# Nanobody variants against the CARD11 CARD domain

A helical phenylalanine, surrounded by tyrosines and charged side chains, marked the site studied here on the CARD domain of human caspase recruitment domain-containing protein 11 (CARD11). Every structure and outcome below was computed, and none was measured.

Target sequence: EEDALWENVECNRHMLSRYINPAKLTPYLRQCKVIDEQDEDEVLNAPMLPSKINRAGRLLDILHTKGQRGYVVFLESLEFYYPELYKLVTGKE

Starting nanobody (VHH): QLQLVESGGGLVQAGGSMRLSCAASRNIFLAIMGWHRQAPGKQRELVAKIIRGFTESADSVKGRFTISRDNTKNTVYLQMNSLKVEDTAVYYCAAKRRLSSNYYWGQGTQVTVSS

Modelled complex:
């Protein structure tokens, strides 16, 4: 069930990575405790992730490790901050 | 069923301020709450939205309008400052359950900005 939920994210990884600014989402993800300070630092401040695309990809990889709650909270953040990407991933209006 | 009731609209001079309120009949803490407006002959447009204290506003009102909520009163507010004649519209409160297609709308409150 978790793997099926993430299939939609993975099918759209290229669009998600291209358009998401991870710094826009991480405050929401931190408040909901899906990611911690270490996760956020790795996404935003790691020297070997110099591009926004690489950082977005790492954020998606981290979120995949958080299970169903990670998926749900990620979708909430997309619905609020990136409604067009939310529609792409879920097929919803 | 969730019911939303707007209040606080009326007539105001350009440059003035006004605060709209939206009282909800049920708990709205986890919903995406928003204010939309519709001027005569135009489509309804998003003005501002809020989830868990995080907010976004339309570019046309950014810096002038602020959405907020009071969880103890189950109420969402729209503080409108530096009002322009172009802000004249019926303002609607909206609620959307997260990750759902269902919207709930209030009946609207008229805001008229005179020059």

Residues are numbered sequentially along each chain, without an antibody numbering scheme.

In the starting model, that phenylalanine, target Phe80, lay against binder Ile32 from the first binding loop (CDR1) and Lys49, Ile51 and Glu56 from CDR2. Binder Arg52 and Phe54 covered the neighboring patch around target Tyr28. From CDR3, Lys96 and Arg98 paired with target Glu79 and Glu76, respectively, while Leu99 reached target Leu75 and Tyr86. Each step was compared with the baseline, the best design up to that point.

## 1. Thr55 to Ala

Changing Thr55 to Ala in CDR2 left predicted binding essentially unchanged. Both side chains only grazed target Phe80, which suggests that the threonine hydroxyl contributed little. Elsewhere, binder Leu99 gained contact with target Val72, and a backbone hydrogen bond between binder Arg52 and target Gln31 was lost. The starting design remained the baseline.

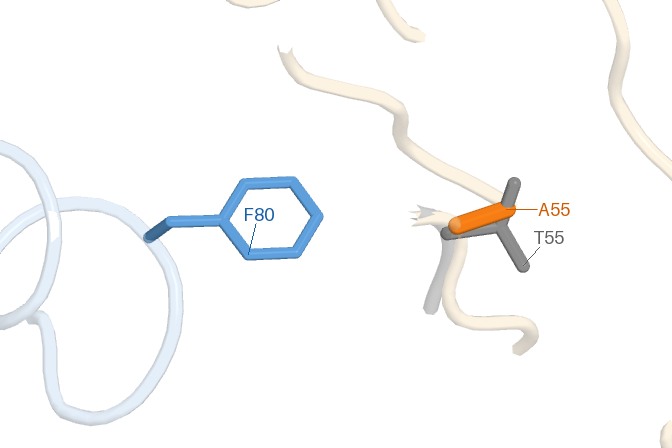
Thr55 to Ala beside target Phe80, with the old side chain in gray, the new one in orange and the target in blue. Here and below, any dashes link polar atoms that lie close in one sampled model; the text goes by what most predictions agree on, which may be fewer bonds.

## 2. Ile50 to Val, Phe54 to Trp and Leu99 to Met

The combination of Ile50 to Val and Phe54 to Trp in CDR2 with Leu99 to Met in CDR3 scored far below the baseline. Ile50 had only brushed target Phe80, but Phe54 had rested on target Pro27, Tyr28 and Gln31. Leu99 had fitted against target Leu75, Glu76 and Tyr86, with backbone hydrogen bonds to Glu79 and Lys92.

The variant could not be placed reliably on the target. A larger ring or an unbranched side chain may have spoiled the fit at these patches, but no substitution could be blamed individually. None was kept.

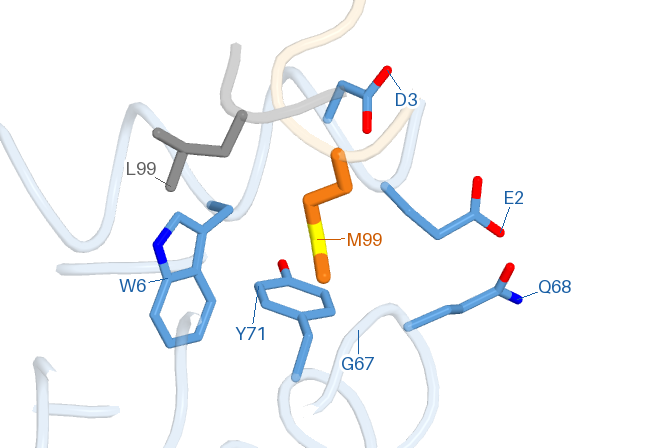
Leu99 to Met, with target residues including Trp6, Gln68 and Tyr71.

## 3. Glu56 to Asp

Computed binding went down on changing Glu56 to Asp in CDR2. Glutamate had formed a salt bridge with target Lys24 while lying against Phe80 and Tyr81, whereas aspartate kept only the Phe80 contact. The two carry the same charge, but aspartate is a methylene shorter, so reach was probably what mattered.

CDR3 contacts shifted too. Binder Arg98 came near the like-charged target Arg69, and Leu99 gained target Val72 but lost its Glu76 contact and backbone hydrogen bond to Glu79. Glu56 was retained.

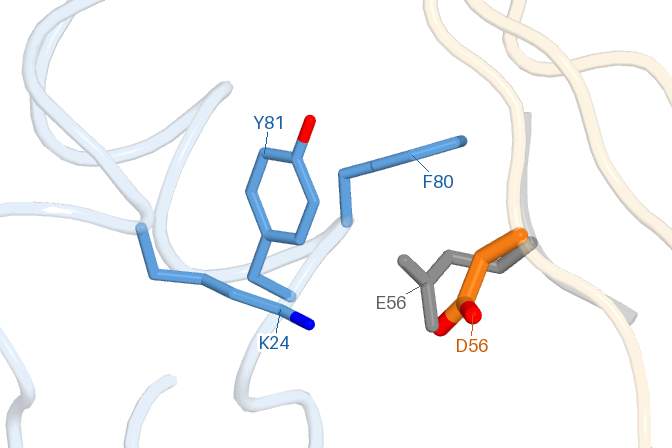
Glu56 to Asp, with target Lys24, Phe80 and Tyr81.

## 4. Ile51 to Leu

The modelled interface improved with Ile51 to Leu in CDR2. Both residues sat against target Tyr28 and Phe80, and the only change elsewhere was the loss of the backbone hydrogen bond between binder Leu99 and target Lys92. The contacts therefore did not explain the gain. Leucine branches farther from the backbone than isoleucine and may have fitted the aromatic rings more comfortably. This variant became the baseline.

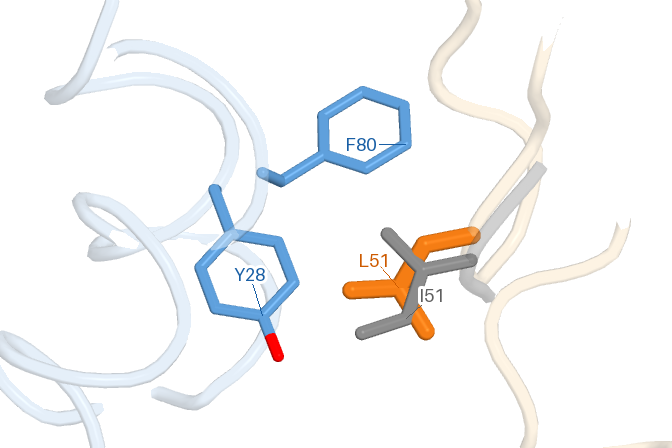
Ile51 to Leu, with target Tyr28 and Phe80.

## 5. Ile50 to Val, Leu99 to Tyr and Ser100 to Trp

Predicted binding was greatly reduced by Ile50 to Val in CDR2 together with Leu99 to Tyr and Ser100 to Trp in CDR3. Position 50 still skimmed target Phe80, but neither new aromatic residue held a stable contact. Leucine's packing against target Leu75, Glu76 and Tyr86 disappeared, along with its backbone hydrogen bond to Glu79 and serine's light touch on Glu79 and Tyr86.

Binder Arg98 left target Glu76 for Leu75, close to the positive Lys92, and binder Arg52 paired with Glu76 instead. The bulky rings may have displaced CDR3, although the valine, also present in step 2, could not be cleared of a role. The baseline stood.

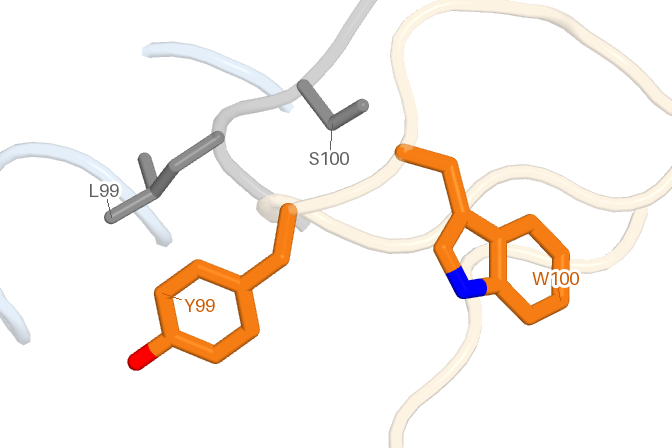
Leu99 to Tyr and Ser100 to Trp in the binder.

## 6. Arg98 to Pro

Arg98 to Pro in CDR3 was favored by the calculation. Proline stayed against target Glu76 but gave up arginine's salt bridge to it, and neighboring Leu99 regained its backbone hydrogen bond to target Lys92. Because proline restricts the backbone, it may have held the loop in a shape suited to this surface. That could outweigh a salt bridge, which often adds little when exposed to water. Pro98 joined Leu51 in the baseline.

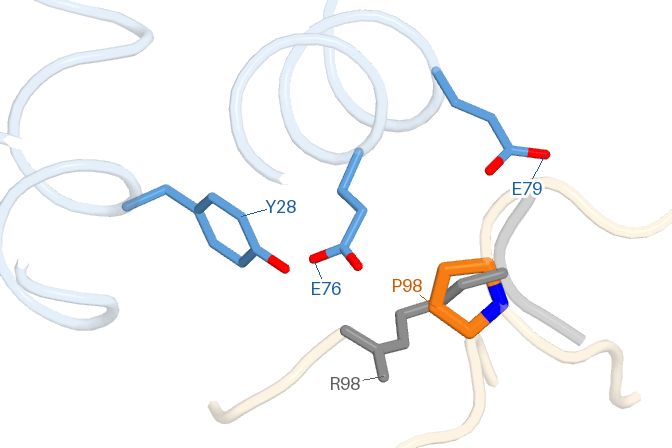
Arg98 to Pro, with target Tyr28, Glu76 and Glu79.

## 7. Arg52 to Asn

With Arg52 to Asn in CDR2, the design scored below the baseline. Arginine had stretched along target Tyr28 and Cys32. Asparagine kept the backbone hydrogen bond to target Gln31 and added further hydrogen bonding to that residue, but lost the packing. The new polar contact apparently did not make up for the surface covered by the longer side chain, and Arg52 stayed.

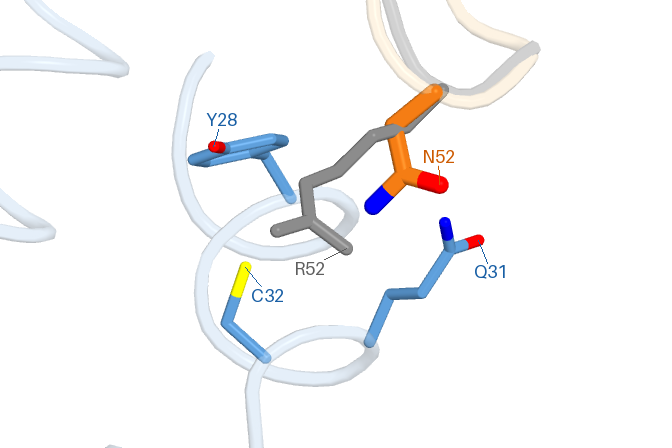
Arg52 to Asn, with target Tyr28, Gln31 and Cys32.

## 8. Leu51 to Arg

Leu51 to Arg in CDR2 sent computed binding sharply down. Leucine had nestled against target Tyr28 and Phe80, and with arginine there was no dependable model of the complex. Since both isoleucine and leucine had been accommodated, the likely difficulty was putting a long, charged group into a compact nonpolar space. The substitution was dropped.

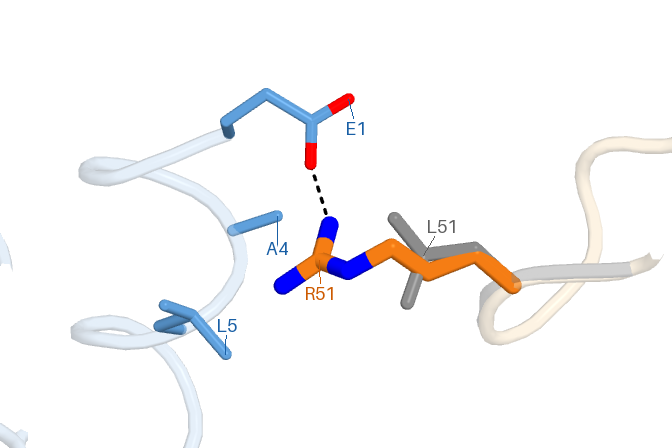
Leu51 to Arg, with target Glu1, Ala4 and Leu5.

## 9. Leu51 to Ile, Glu56 to Phe and Pro98 to His

Made together, Leu51 to Ile and Glu56 to Phe in CDR2 and Pro98 to His in CDR3 were strongly disfavored by the calculation. The binder's placement became uncertain, so its new contacts could not be interpreted.

In the baseline, Leu51 had met target Tyr28 and Phe80, Glu56 had paired with Lys24, and Pro98 had touched Glu76. Isoleucine had allowed a well-defined complex earlier and seemed unlikely to explain the whole loss. Phenylalanine cannot form the salt bridge, and histidine lacks proline's rigidity, but their effects were not separated. The baseline was kept.

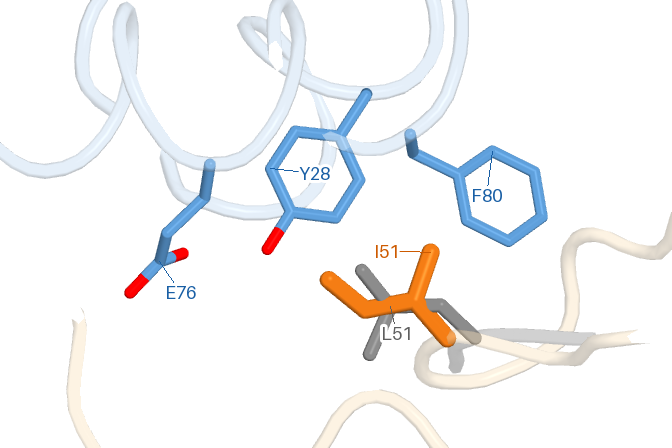
Leu51 to Ile, with target Tyr28, Glu76 and Phe80.

## 10. Arg52 to Ile

The modelled interface deteriorated severely with Arg52 to Ile in CDR2. Arginine's contacts with target Tyr28, Gln31 and Cys32 gave way to an arrangement too uncertain to read. Hydrophobic character alone was evidently insufficient here. Taken with step 7, the result suggested a need for arginine's length, flexibility or charge, and Arg52 was again retained.

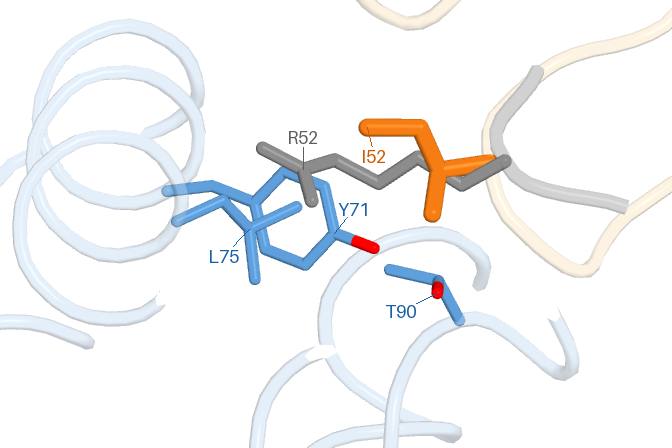
Arg52 to Ile, with target Tyr71, Leu75 and Thr90.

## 11. Ile32 to Ser, Lys49 to Leu and Leu51 to Met

A variant carrying Ile32 to Ser in CDR1, plus Lys49 to Leu and Leu51 to Met in CDR2, scored far below the baseline. Each replaced residue had pressed against target Phe80, and Lys49 had also hydrogen-bonded to its backbone. No trustworthy binding geometry emerged afterward.

Serine offers little nonpolar surface, leucine's side chain cannot donate a hydrogen bond, and methionine is more flexible than leucine. Together they plausibly dismantled the enclosure around Phe80, though the share of each was unknown. None was carried forward.

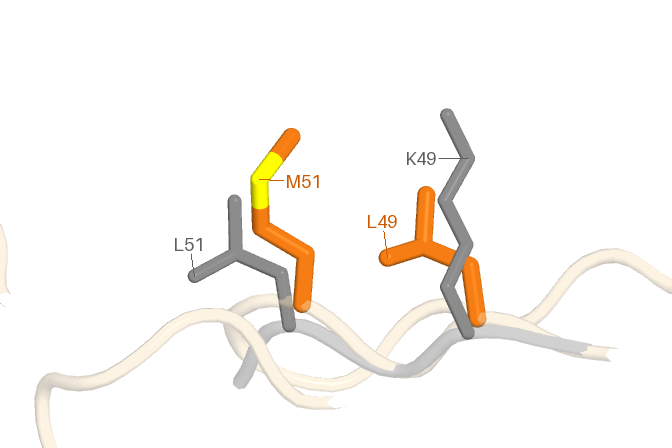
Lys49 to Leu and Leu51 to Met in the binder.

## 12. Phe29 to Asp

Predicted binding stayed about level after Phe29 to Asp in CDR1. Neither residue engaged the target consistently, which probably explains why such a large chemical change mattered so little. The baseline kept Phe29.

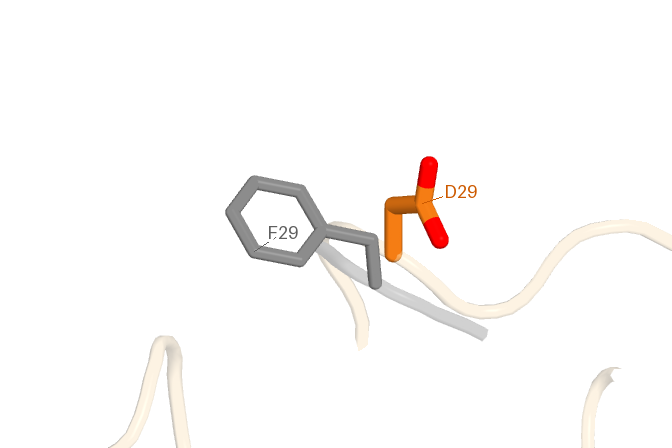
Phe29 to Asp in the binder.

## 13. Ile28 to Thr, Ala31 to Tyr and Ile32 to Tyr

Computed binding went up when Ile28 to Thr, Ala31 to Tyr and Ile32 to Tyr were combined in CDR1. Positions 28 and 31 made no lasting target contact before or after. In the baseline, Ile32 had lain against target Phe80 alone, whereas Tyr32 covered both Glu79 and Phe80.

A broad aromatic side chain could suit this stretch of helix, making Tyr32 a plausible contributor. It was never tested alone, however, and the other substitutions might have influenced loop shape. All three entered the baseline.

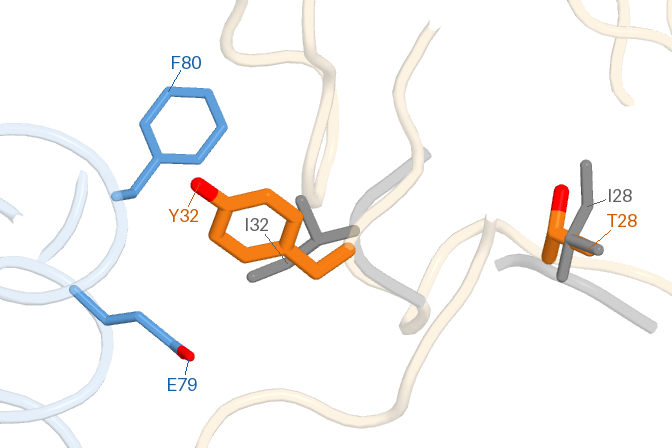
Ile32 to Tyr and Ile28 to Thr, with target Glu79 and Phe80.

## 14. Ser57 to Tyr

Ser57 to Tyr in CDR2 greatly reduced predicted binding. Serine had made no persistent target contact, and the variant had no reliable placement, so direct contacts offered no explanation. A bulky ring next to binder Glu56 may have disturbed the local structure. Ser57 was retained.

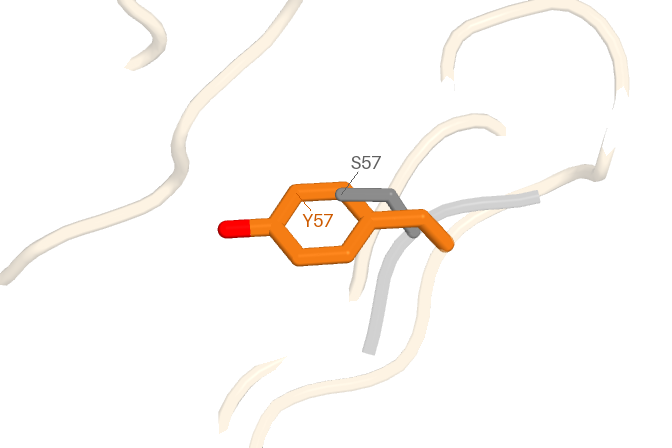
Ser57 to Tyr in the binder.

## The best design and what the predictions favored

The design from step 13 was the best overall and scored far above the start, with a confidently modelled interface. It carried Ile28 to Thr, Ala31 to Tyr, Ile32 to Tyr, Ile51 to Leu and Arg98 to Pro.

Final sequence: QLQLVESGGGLVQAGGSMRLSCAASRNTFLYYMGWHRQAPGKQRELVAKILRGFTESADSVKGRFTISRDNTKNTVYLQMNSLKVEDTAVYYCAAKRPLSSNYYWGQGTQVTVSS

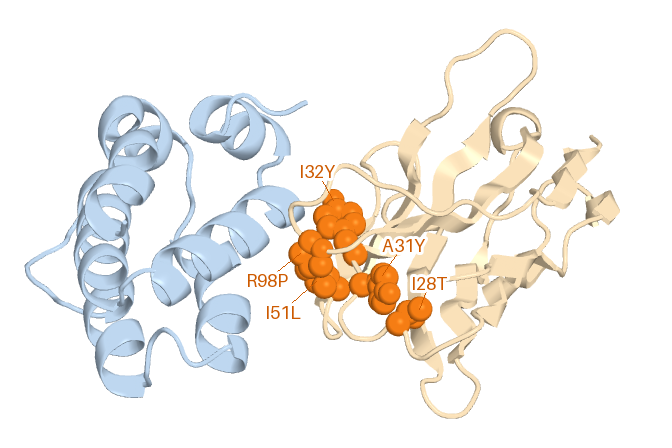
The final complex, with the target in pale blue, the binder in pale orange and side chains that differ from the start as orange spheres.

The predictions favored a binder that closely surrounded target Phe80 and Tyr28. That meant a compact hydrophobic residue at binder position 51, preferably leucine, alongside the rings of Tyr32 and Phe54, with Lys49 hydrogen-bonding to the Phe80 backbone. Around this center, reach appeared to matter: binder Arg52 extended over target Tyr28 and Cys32, Glu56 reached target Lys24, and Lys96, which was never varied, paired with target Glu79. In CDR3, the preferred arrangement was a rigid Pro98 followed by Leu99, which combined packing around target Leu75 and Tyr86 with backbone hydrogen bonds to Glu79, Tyr86 and Lys92.

The calculation disfavored arginine at binder position 51, shorter side chains at 52 and 56, and tyrosine at 57. On the less direct evidence of combined substitutions, it also argued against large aromatics at 99 and 100, and against stripping away the packing and hydrogen bonding around target Phe80.